The target is a short-chain dehydrogenase from Gammaproteobacteria.

Target sequence: MVDINLRAPFILSCAAIPYLKKSVSGAIVMVGSLAGMAPLQGAATYSGTKSGLRAFTYAISDELRDTGIHVGLVSPGPIDTGFIMTEIDKVEDIVFSQPMSNTREVADAIVRIAKGDAVEITMPASSGKLVTLSYLFPALRRLLRPALYKKGRKNKDKYRNRSFSN

Starting minibinder: MDDDEIRPYEVVTADGTRYTVELLVIGNILFPAGNPDDPAIRQLLAIILERYDGPDPVVIIDGDAELYQ

Co-folded model of the target and the binder:
């Protein structure tokens, strides 16, 4: 059964299409996660829901290609904003093993997708390549997991303490 | 943001369940209104509005946001 993190984006997309069709062109920009591109041990449901969002985005982009509506996905690492900080304890530590994205980078990527310049942008692009390799080479993924989890935990703790300094 | 407002949209799922989804509308940008006063969300939307000069609407969907808050 589709949980709220997967079902809700689908519902919003379906509701948005009639409004977008009233214009000459429009856009649906999904803000996903690098976790949606990778199978994360210990976060299987989360990885599944984010991978489903990614697949949905590509499928709907293809279905709407003749309408002038641009559909795409931004896949950042953890964003140094209120999006991730309010949910930091609900996010698996390994997610923070990737570099944080800033608000300007995310905004720029959203605009590029809205203009039809890309269907998917990962931030950084090297993280997108690492995620792809993790699908092709499960033994490598399993070998690297302890180090990535430890790195993510350290980074997560660092960002919590930074909020106190402000 | 000069012209923002929150608009309700009704969505009916395949099982007949009705959801009201509130969208923050600023210019041509539509964004799910979880916490419309969150400074980080406002900053993101402000940068997008500064950079997106197209006339057509853009719906931004955050896969991690709660739709029903």
């Amino acid at each position: 059964m589709v949980d709220i993190n997967l079902r809700a984006p689908f519902i919003l997309s379906c509701a948005a299409i009639p409004y977008l069709k009233k214009s000459v062109s429009g856009a649906i920009v999904m803000v996903g996660s690098l976790a949606g591109m990778a199978p994360l041990q210990g976060a299987a449901t989360y990885s599944g829901t984010k991978s489903g969002l990614r697949a949905f985005t590509y499928a709907i982009s293809d279905e709407l290609r003749d309408t002038g509506i641009h559909v795409g996905l931004v896949s950042p690492g953890p964003i140094d904003t209120g999006f991730i900080m309010t949910e930091i304890d609900k996010v698996e530590d390994i997610v923070f093993s990737q570099p944080m994205s800033n608000t300007r980078e995310v905004a720029d990527a959203i605009v590029r997708i809205a203009k039809g310049d890309a269907v998917e942008i990962t931030m950084p692009a090297s993280s997108g390549k690492l995620v792809t390799l993790s699908y092709l080479f499960p033994a490598l993924r399993r070998l690297l997991r302890p180090a990535l989890y430890k790195k993510g935990r350290k980074n997560k703790d660092k960002y919590r303490n930074r909020s106190f300094s402000n | 943001m000069d012209d923002d407002e929150i608009r309700p949209y009704e969505v009916v799922t395949a099982d007949g369940t009705r959801y009201t989804v509130e969208l923050l509308v600023i210019g041509n940008i539509l964004f799910p209104a979880g916490n419309p006063d969150d400074p980080a969300i406002r900053q993101l939307l402000a940068i997008i509005l500064e950079r997106y000069d197209g006339p057509d609407p853009v719906v931004i969907i955050d896969g991690d946001a709660e739709l029903y808050q």

All structures and binding outcomes here come from computer models of the complex, not from measurements.

## Mutant 1

What happens when the binder's first helix takes L44Y, E50D and R51E? L44 rests on target T103, V106 and A107, and E50 grazes R104. R51 lies near R104, touches V111 and forms a salt bridge with D108.

Prediction: Binding weakens, and the binder cannot be placed reliably. E51 may repel target D108, or tyrosine may be too bulky at 44, but the effects cannot be separated.

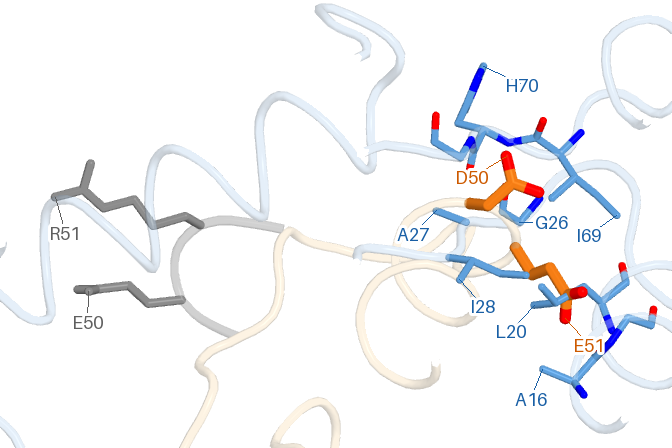
E50D and R51E overlaid on the earlier pose near target L20, A27 and I28, with old side chains gray, new ones orange and target residues blue. Dashes in these pictures mark polar contacts in a single prediction; the text goes by what most predictions agree on, which may be fewer bonds.

## Mutant 2

What does P57L do? This binder loop proline contacts target L20 and S23 and makes a backbone hydrogen bond with A27.

Prediction: The edit is expected to hurt, and the pose becomes uncertain. Proline's rigid ring probably shapes the entry into the binder's fourth strand, which pairs with a target strand.

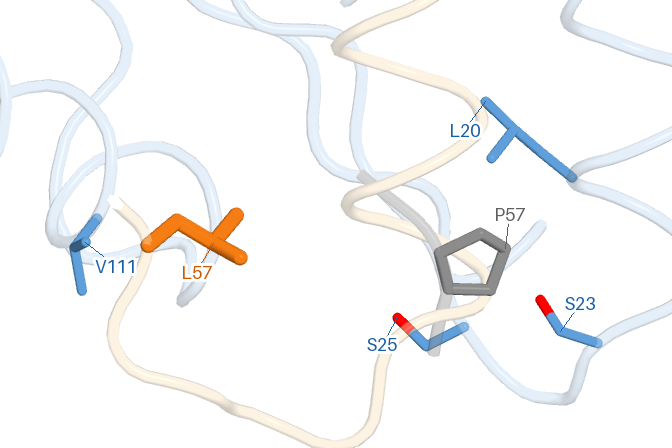
P57L overlaid on the earlier pose, with target L20, S23 and S25.

## Mutant 3

How do I41F, I48L and D56Q fare? In the binder's helix, I41 has no steady target contact, while I48 meets A107, I110 and V111. Loop residue D56 touches target S23 and S25, hydrogen bonding to the S25 backbone.

Prediction: Binding is about unchanged, and the edits are not kept. The pose shifts, L48 loses V111, and Q56 only skims the target loop. New contacts from binder Y9, L30 and P39 to target A15, Y19 and F83, respectively, may compensate.

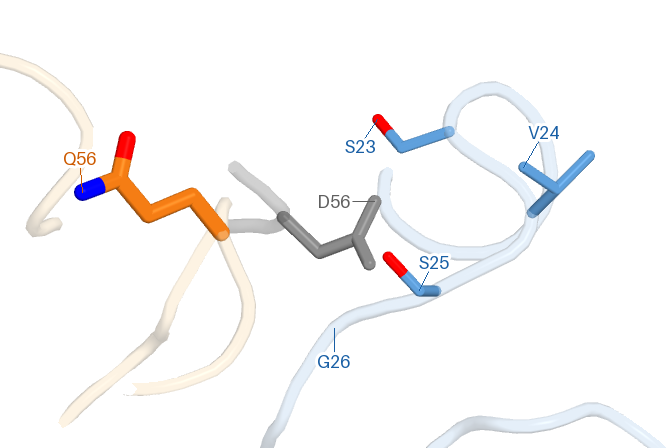
D56Q beside target S23 through G26.

## Mutant 4

What about F31L, at a position in the binder's third strand with no steady target contact?

Prediction: A loss is predicted, with no dependable pose. The contacts do not explain it, though the ring may support the binder's own fold.

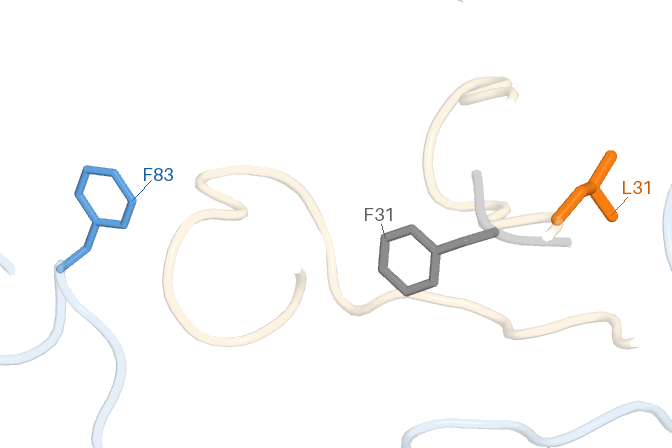
F31L with target F83.

## Mutant 5

What follows from I60R, I61M and G63E, in and just after the binder's fourth strand? I60 touches target I110. I61 sits against P9, L12, S13 and M30, and its backbone pairs with V29 and V31. G63's backbone hydrogen bonds to V31 and K50.

Prediction: Binding is predicted to weaken greatly, and the placement is unreliable. Charged side chains may suit this largely nonpolar stretch poorly, although no edit can be singled out.

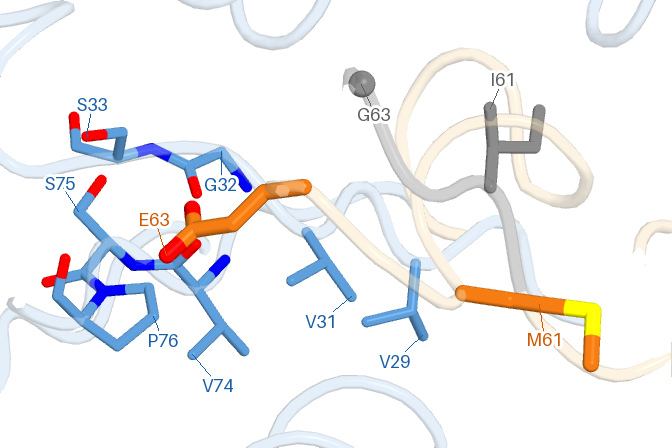
I61M and G63E overlaid on the earlier pose, with target V29, V31, G32 and S33.

## Mutant 6

What does G63A do at the binder glycine whose backbone bonds to target V31 and K50?

Prediction: It is predicted to strengthen binding, and this becomes the working design. A63 keeps the V31 bond but loses the one to K50, the pose shifts, and binder L30 reaches target Y19. Alanine may steady the end of the strand while adding little bulk.

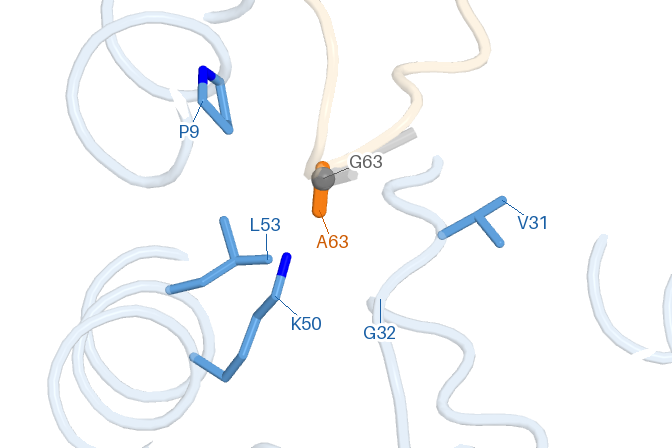
G63A with target P9, V31, K50 and L53.

## Mutant 7

How does the working design respond to T13D, A46R and Y68R? T13, in its first strand, touches target I11. Helix residue A46 and loop residue Y68 have no steady target contact at this stage.

Prediction: The set is expected to hurt. D13 still touches I11, and neither arginine finds a partner. The contacts leave the loss unexplained.

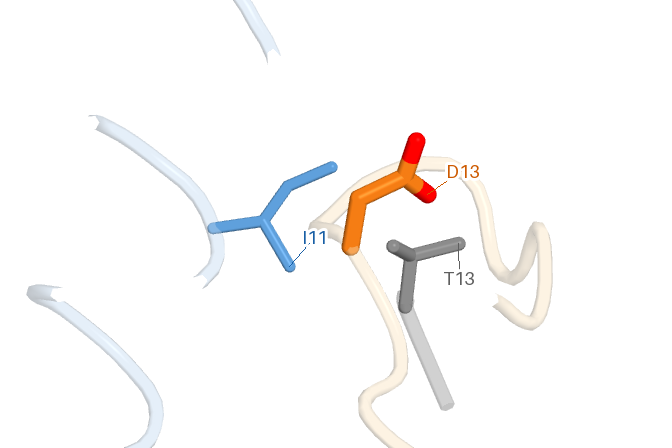
T13D beside target I11.

## Mutant 8

What comes of D64A, in the binder loop where D64 forms a salt bridge with target K50?

Prediction: Binding weakens. A64 makes no steady contact, binder T13 leaves target I11, and the hydrogen bonds from binder D56 and A63 to target S25 and V31 disappear. The charge pair probably helps seat the binder as a whole.

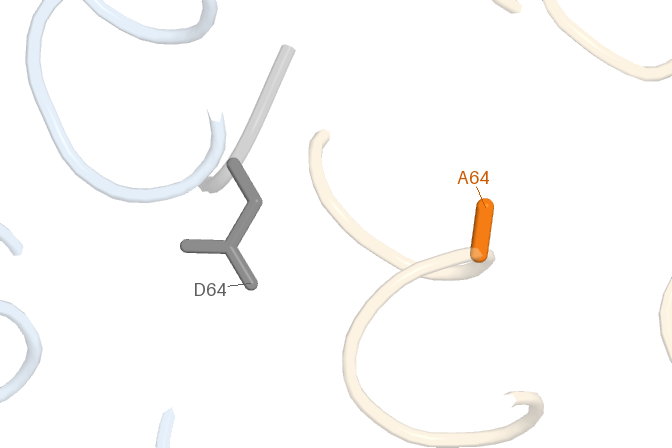
D64A, with the old binder overlaid on the new pose and no target residue near enough to draw.

## Mutant 9

What if T13D comes with A14P and I26D? Binder T13 touches target I11, while A14 in a loop and I26 in the second strand have no steady target contact.

Prediction: The result is a predicted loss, even though D13 keeps I11 and adds a salt bridge to target R7. P14 and D26 remain without steady contacts and may disturb the binder's fold.

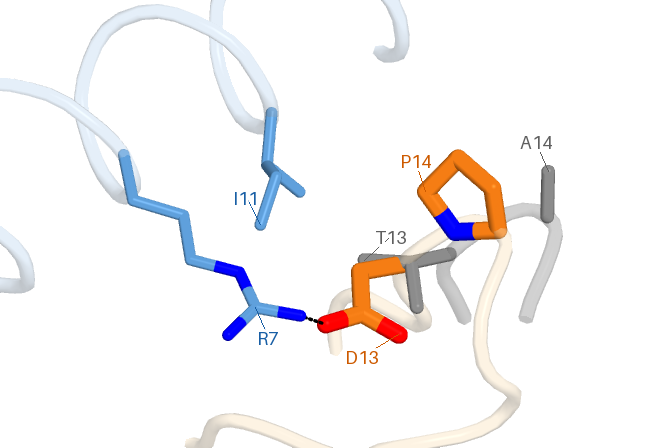
T13D and A14P with target R7 and I11.

## Mutant 10

What do I47L, L49Y and A65V bring? In the binder's helix, I47 lies against target T103, R104 and A107, and L49 has no steady target contact. Loop residue A65 just brushes A8 and L12.

Prediction: They are expected to help, and all three enter the working design. V65 now presses against A8 and L12, L47 keeps T103 and R104, and Y49 makes no steady contact. Binder R51 picks up A107 as L47 releases it, while binder V21 loses target L12. Valine's fuller nonpolar contact is a plausible, untested cause.

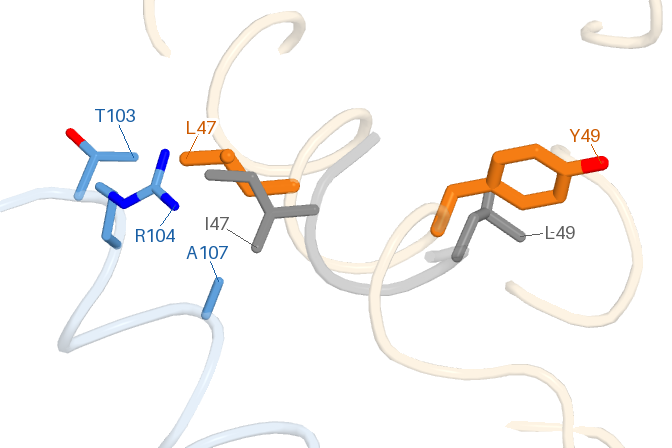
I47L and L49Y with target T103, R104 and A107.

## Mutant 11

How do D2P, Q43E and Y52F fare? Binder D2 has no steady target contact, helix residue Q43 touches target T103, and Y52, just past the helix, rests on V111.

Prediction: A large loss is predicted, with the binder in a different pose. E43 forms a salt bridge with target R104, but F52 leaves V111 and only grazes F83. The new charge pair apparently cannot make up for the rearrangement.

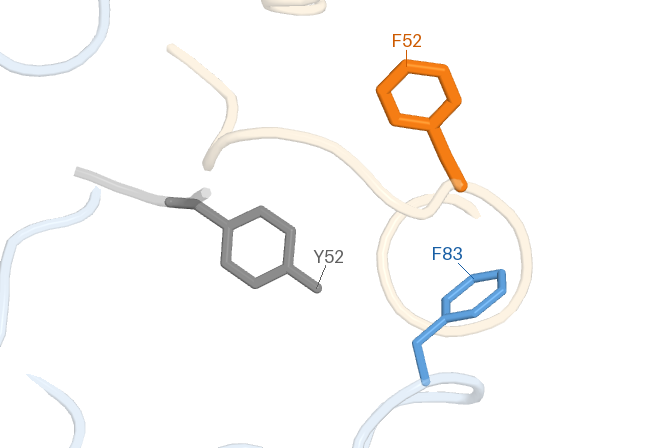
Y52F with target F83, the old binder overlaid on the new pose.

## Mutant 12

What does Y52F do alone, at the binder tyrosine resting on target V111?

Prediction: It is predicted to weaken binding sharply, leaving the pose in doubt. Only a hydroxyl is removed, so that group seems to matter, though no hydrogen bond from it to the target explains why.

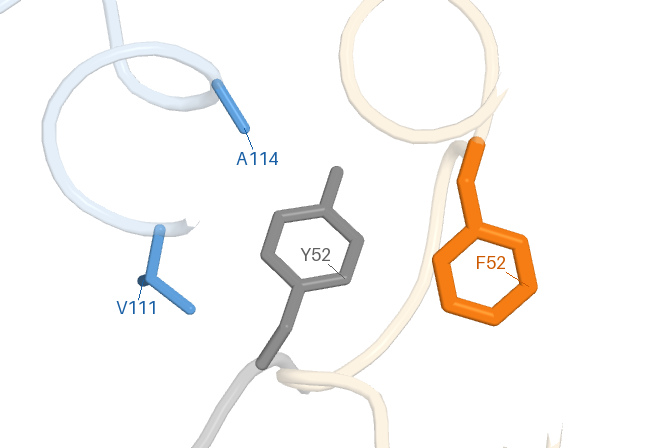
Y52F overlaid on the earlier pose, with target V111 and A114.

## Mutant 13

What about F31L, I48V and Y52F together? Binder F31 has no steady target contact, I48 meets target A107 and I110, and Y52 touches V111.

Prediction: The predicted loss is large, and no trustworthy pose emerges. F31L and Y52F were each unfavorable alone, so this says little about I48V.

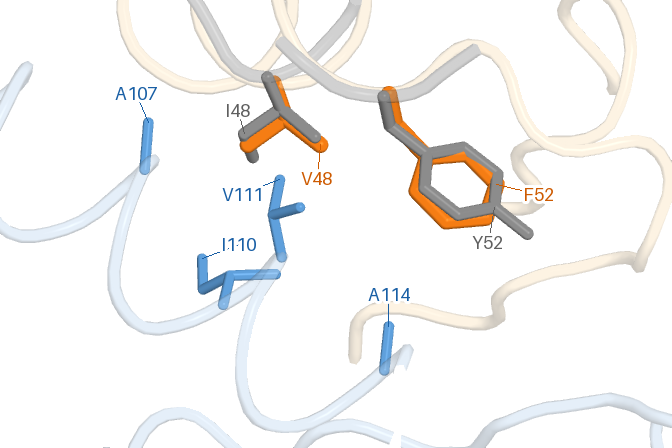
I48V and Y52F with target A107, I110, V111 and A114.

## Mutant 14

What results from A40L, D56K and I61A? Binder helix residue A40 skims target F83, and D56 hydrogen bonds to the S25 backbone. I61 contacts P9, L12, S13 and M30 while pairing with V29 and V31.

Prediction: These edits are expected to hurt badly, and the binder's position is unresolved. Alanine would probably leave a hollow where I61 sat, and lysine cannot accept a hydrogen bond as aspartate does. Either could contribute.

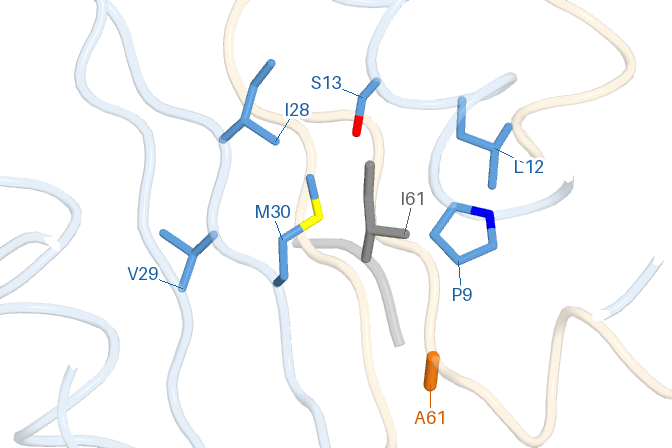
I61A overlaid on the earlier pose, with target P9, L12, S13 and M30.

## Mutant 15

How about Q43L, I60R and L67I? Binder Q43 touches target T103, and I60 lightly meets V29, V31 and I110. L67, in the last loop, nestles against I4, A8, I11 and L12.

Prediction: Binding weakens greatly, with no reliable placement. Both mutants carrying I60R show large predicted losses, suggesting that arginine suits these nonpolar surroundings poorly, though it is never tried alone.

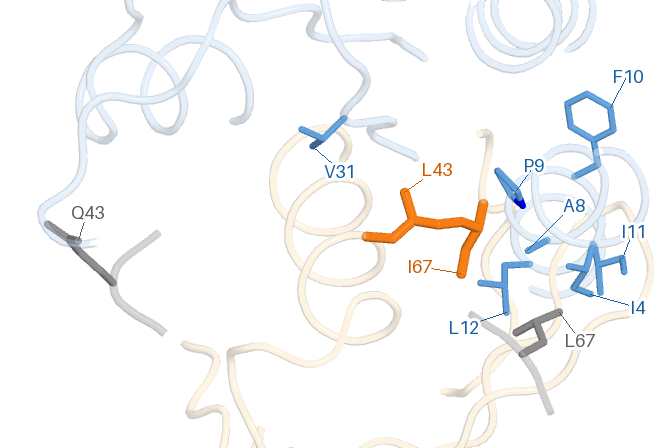
L67I and Q43L overlaid on the earlier pose, with target I4, A8, I11 and L12.

## Mutant 16

What do V12T, L23V and I48V do? Binder strand residues V12 and L23 have no steady target contact, and helix residue I48 lies against target A107 and I110.

Prediction: A gain is predicted, and all three join the working design. V48 keeps both contacts, T12 and V23 make none, and binder V21 regains target L12. Smaller side chains may let the binder settle more closely, but no edit can be credited alone.

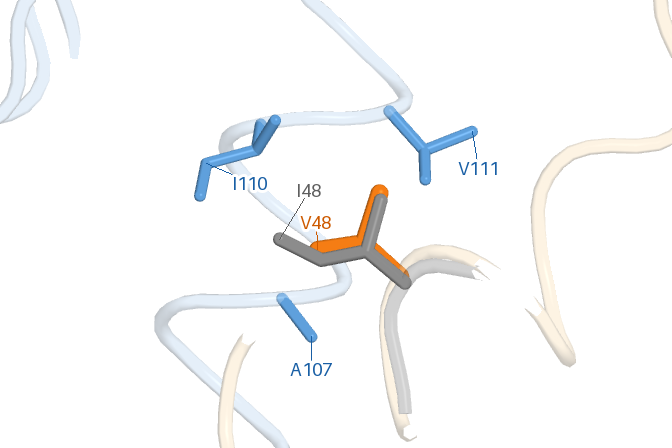
I48V with target A107, I110 and V111.

## Mutant 17

What is the effect of T13D, Q43E and E66K? Binder T13 touches target I11, Q43 grazes T103, and loop residue E66 rests on I4.

Prediction: Binding stays much the same, so the working design stands. D13 keeps I11, E43 hydrogen bonds to T103, and K66 trades I4 for faint contact with N5 and A8. These changes may offset one another.

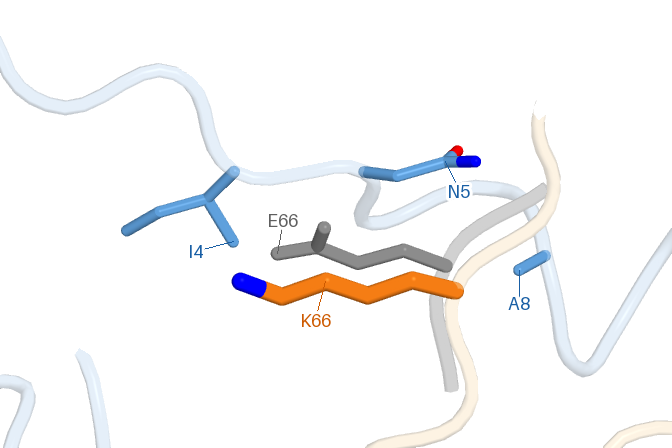
E66K with target I4, N5 and A8.

## Mutant 18

What happens with Y52F, D53G and P55D, in the loop after the binder's helix? Y52 lies on target V111 and A114, while D53 and P55 have no steady target contact.

Prediction: The set is predicted to weaken binding. F52 keeps both contacts and adds K115, but binder Y19 loses target I11, R51 loses A107, and D56 loses its hydrogen bond to S25. A looser loop may unsettle the wider interface.

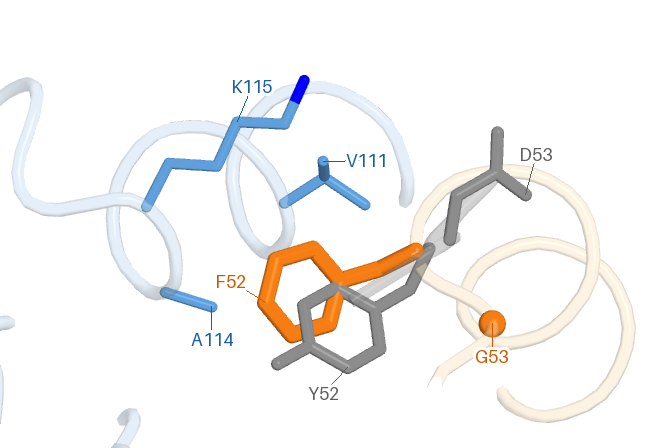
Y52F and D53G with target V111, A114 and K115.

## The final design

Mutant 16 is the best overall, with a large predicted gain over the start and a confidently modeled interface. It carries V12T, L23V, I47L, I48V, L49Y, G63A and A65V.

Final sequence: MDDDEIRPYEVTTADGTRYTVEVLVIGNILFPAGNPDDPAIRQLLALVYERYDGPDPVVIIDADVELYQ

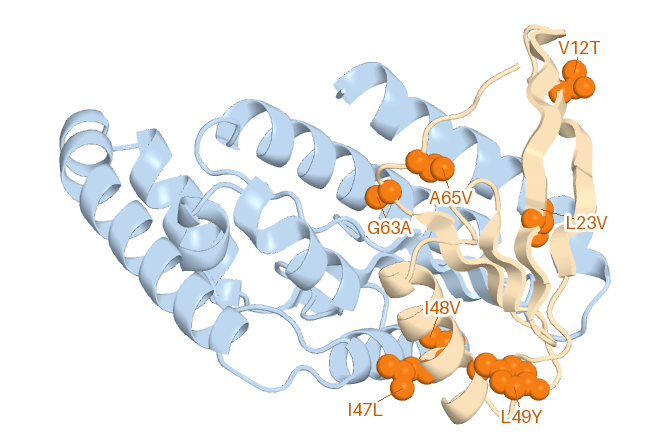
The final complex, with the target pale blue, the binder pale orange and side chains that differ from the start as orange spheres.

## What this target wants

The predictions favor a binder strand whose backbone pairs with target A27, V29 and V31. Rigid P57 leads into it, nonpolar V58, V59, I60 and I61 line it, and small A63 follows, touching target L53. Beyond it, aspartate is favored at binder position 64, where it earlier paired with target K50, although that bridge is not seen in the final model. Aliphatic V65 and L67 cover target A8, I11 and L12.

Against the target helix from T103 to A114, the models favor aliphatic side chains at binder positions 44, 47 and 48, arginine at 51 opposite D108, and tyrosine at 52. Binder D15 pairs with target R7, and D56 bonds to the S25 backbone.

The clearest edits to avoid are Y52F, P57L, D64A and F31L, each a predicted loss alone. Charge at binder positions 60 or 63, replacing I61 and reversing the charge at 51 also look unfavorable, though only as parts of combinations. An added salt bridge does not guarantee a predicted gain, and even residues without steady target contact can matter.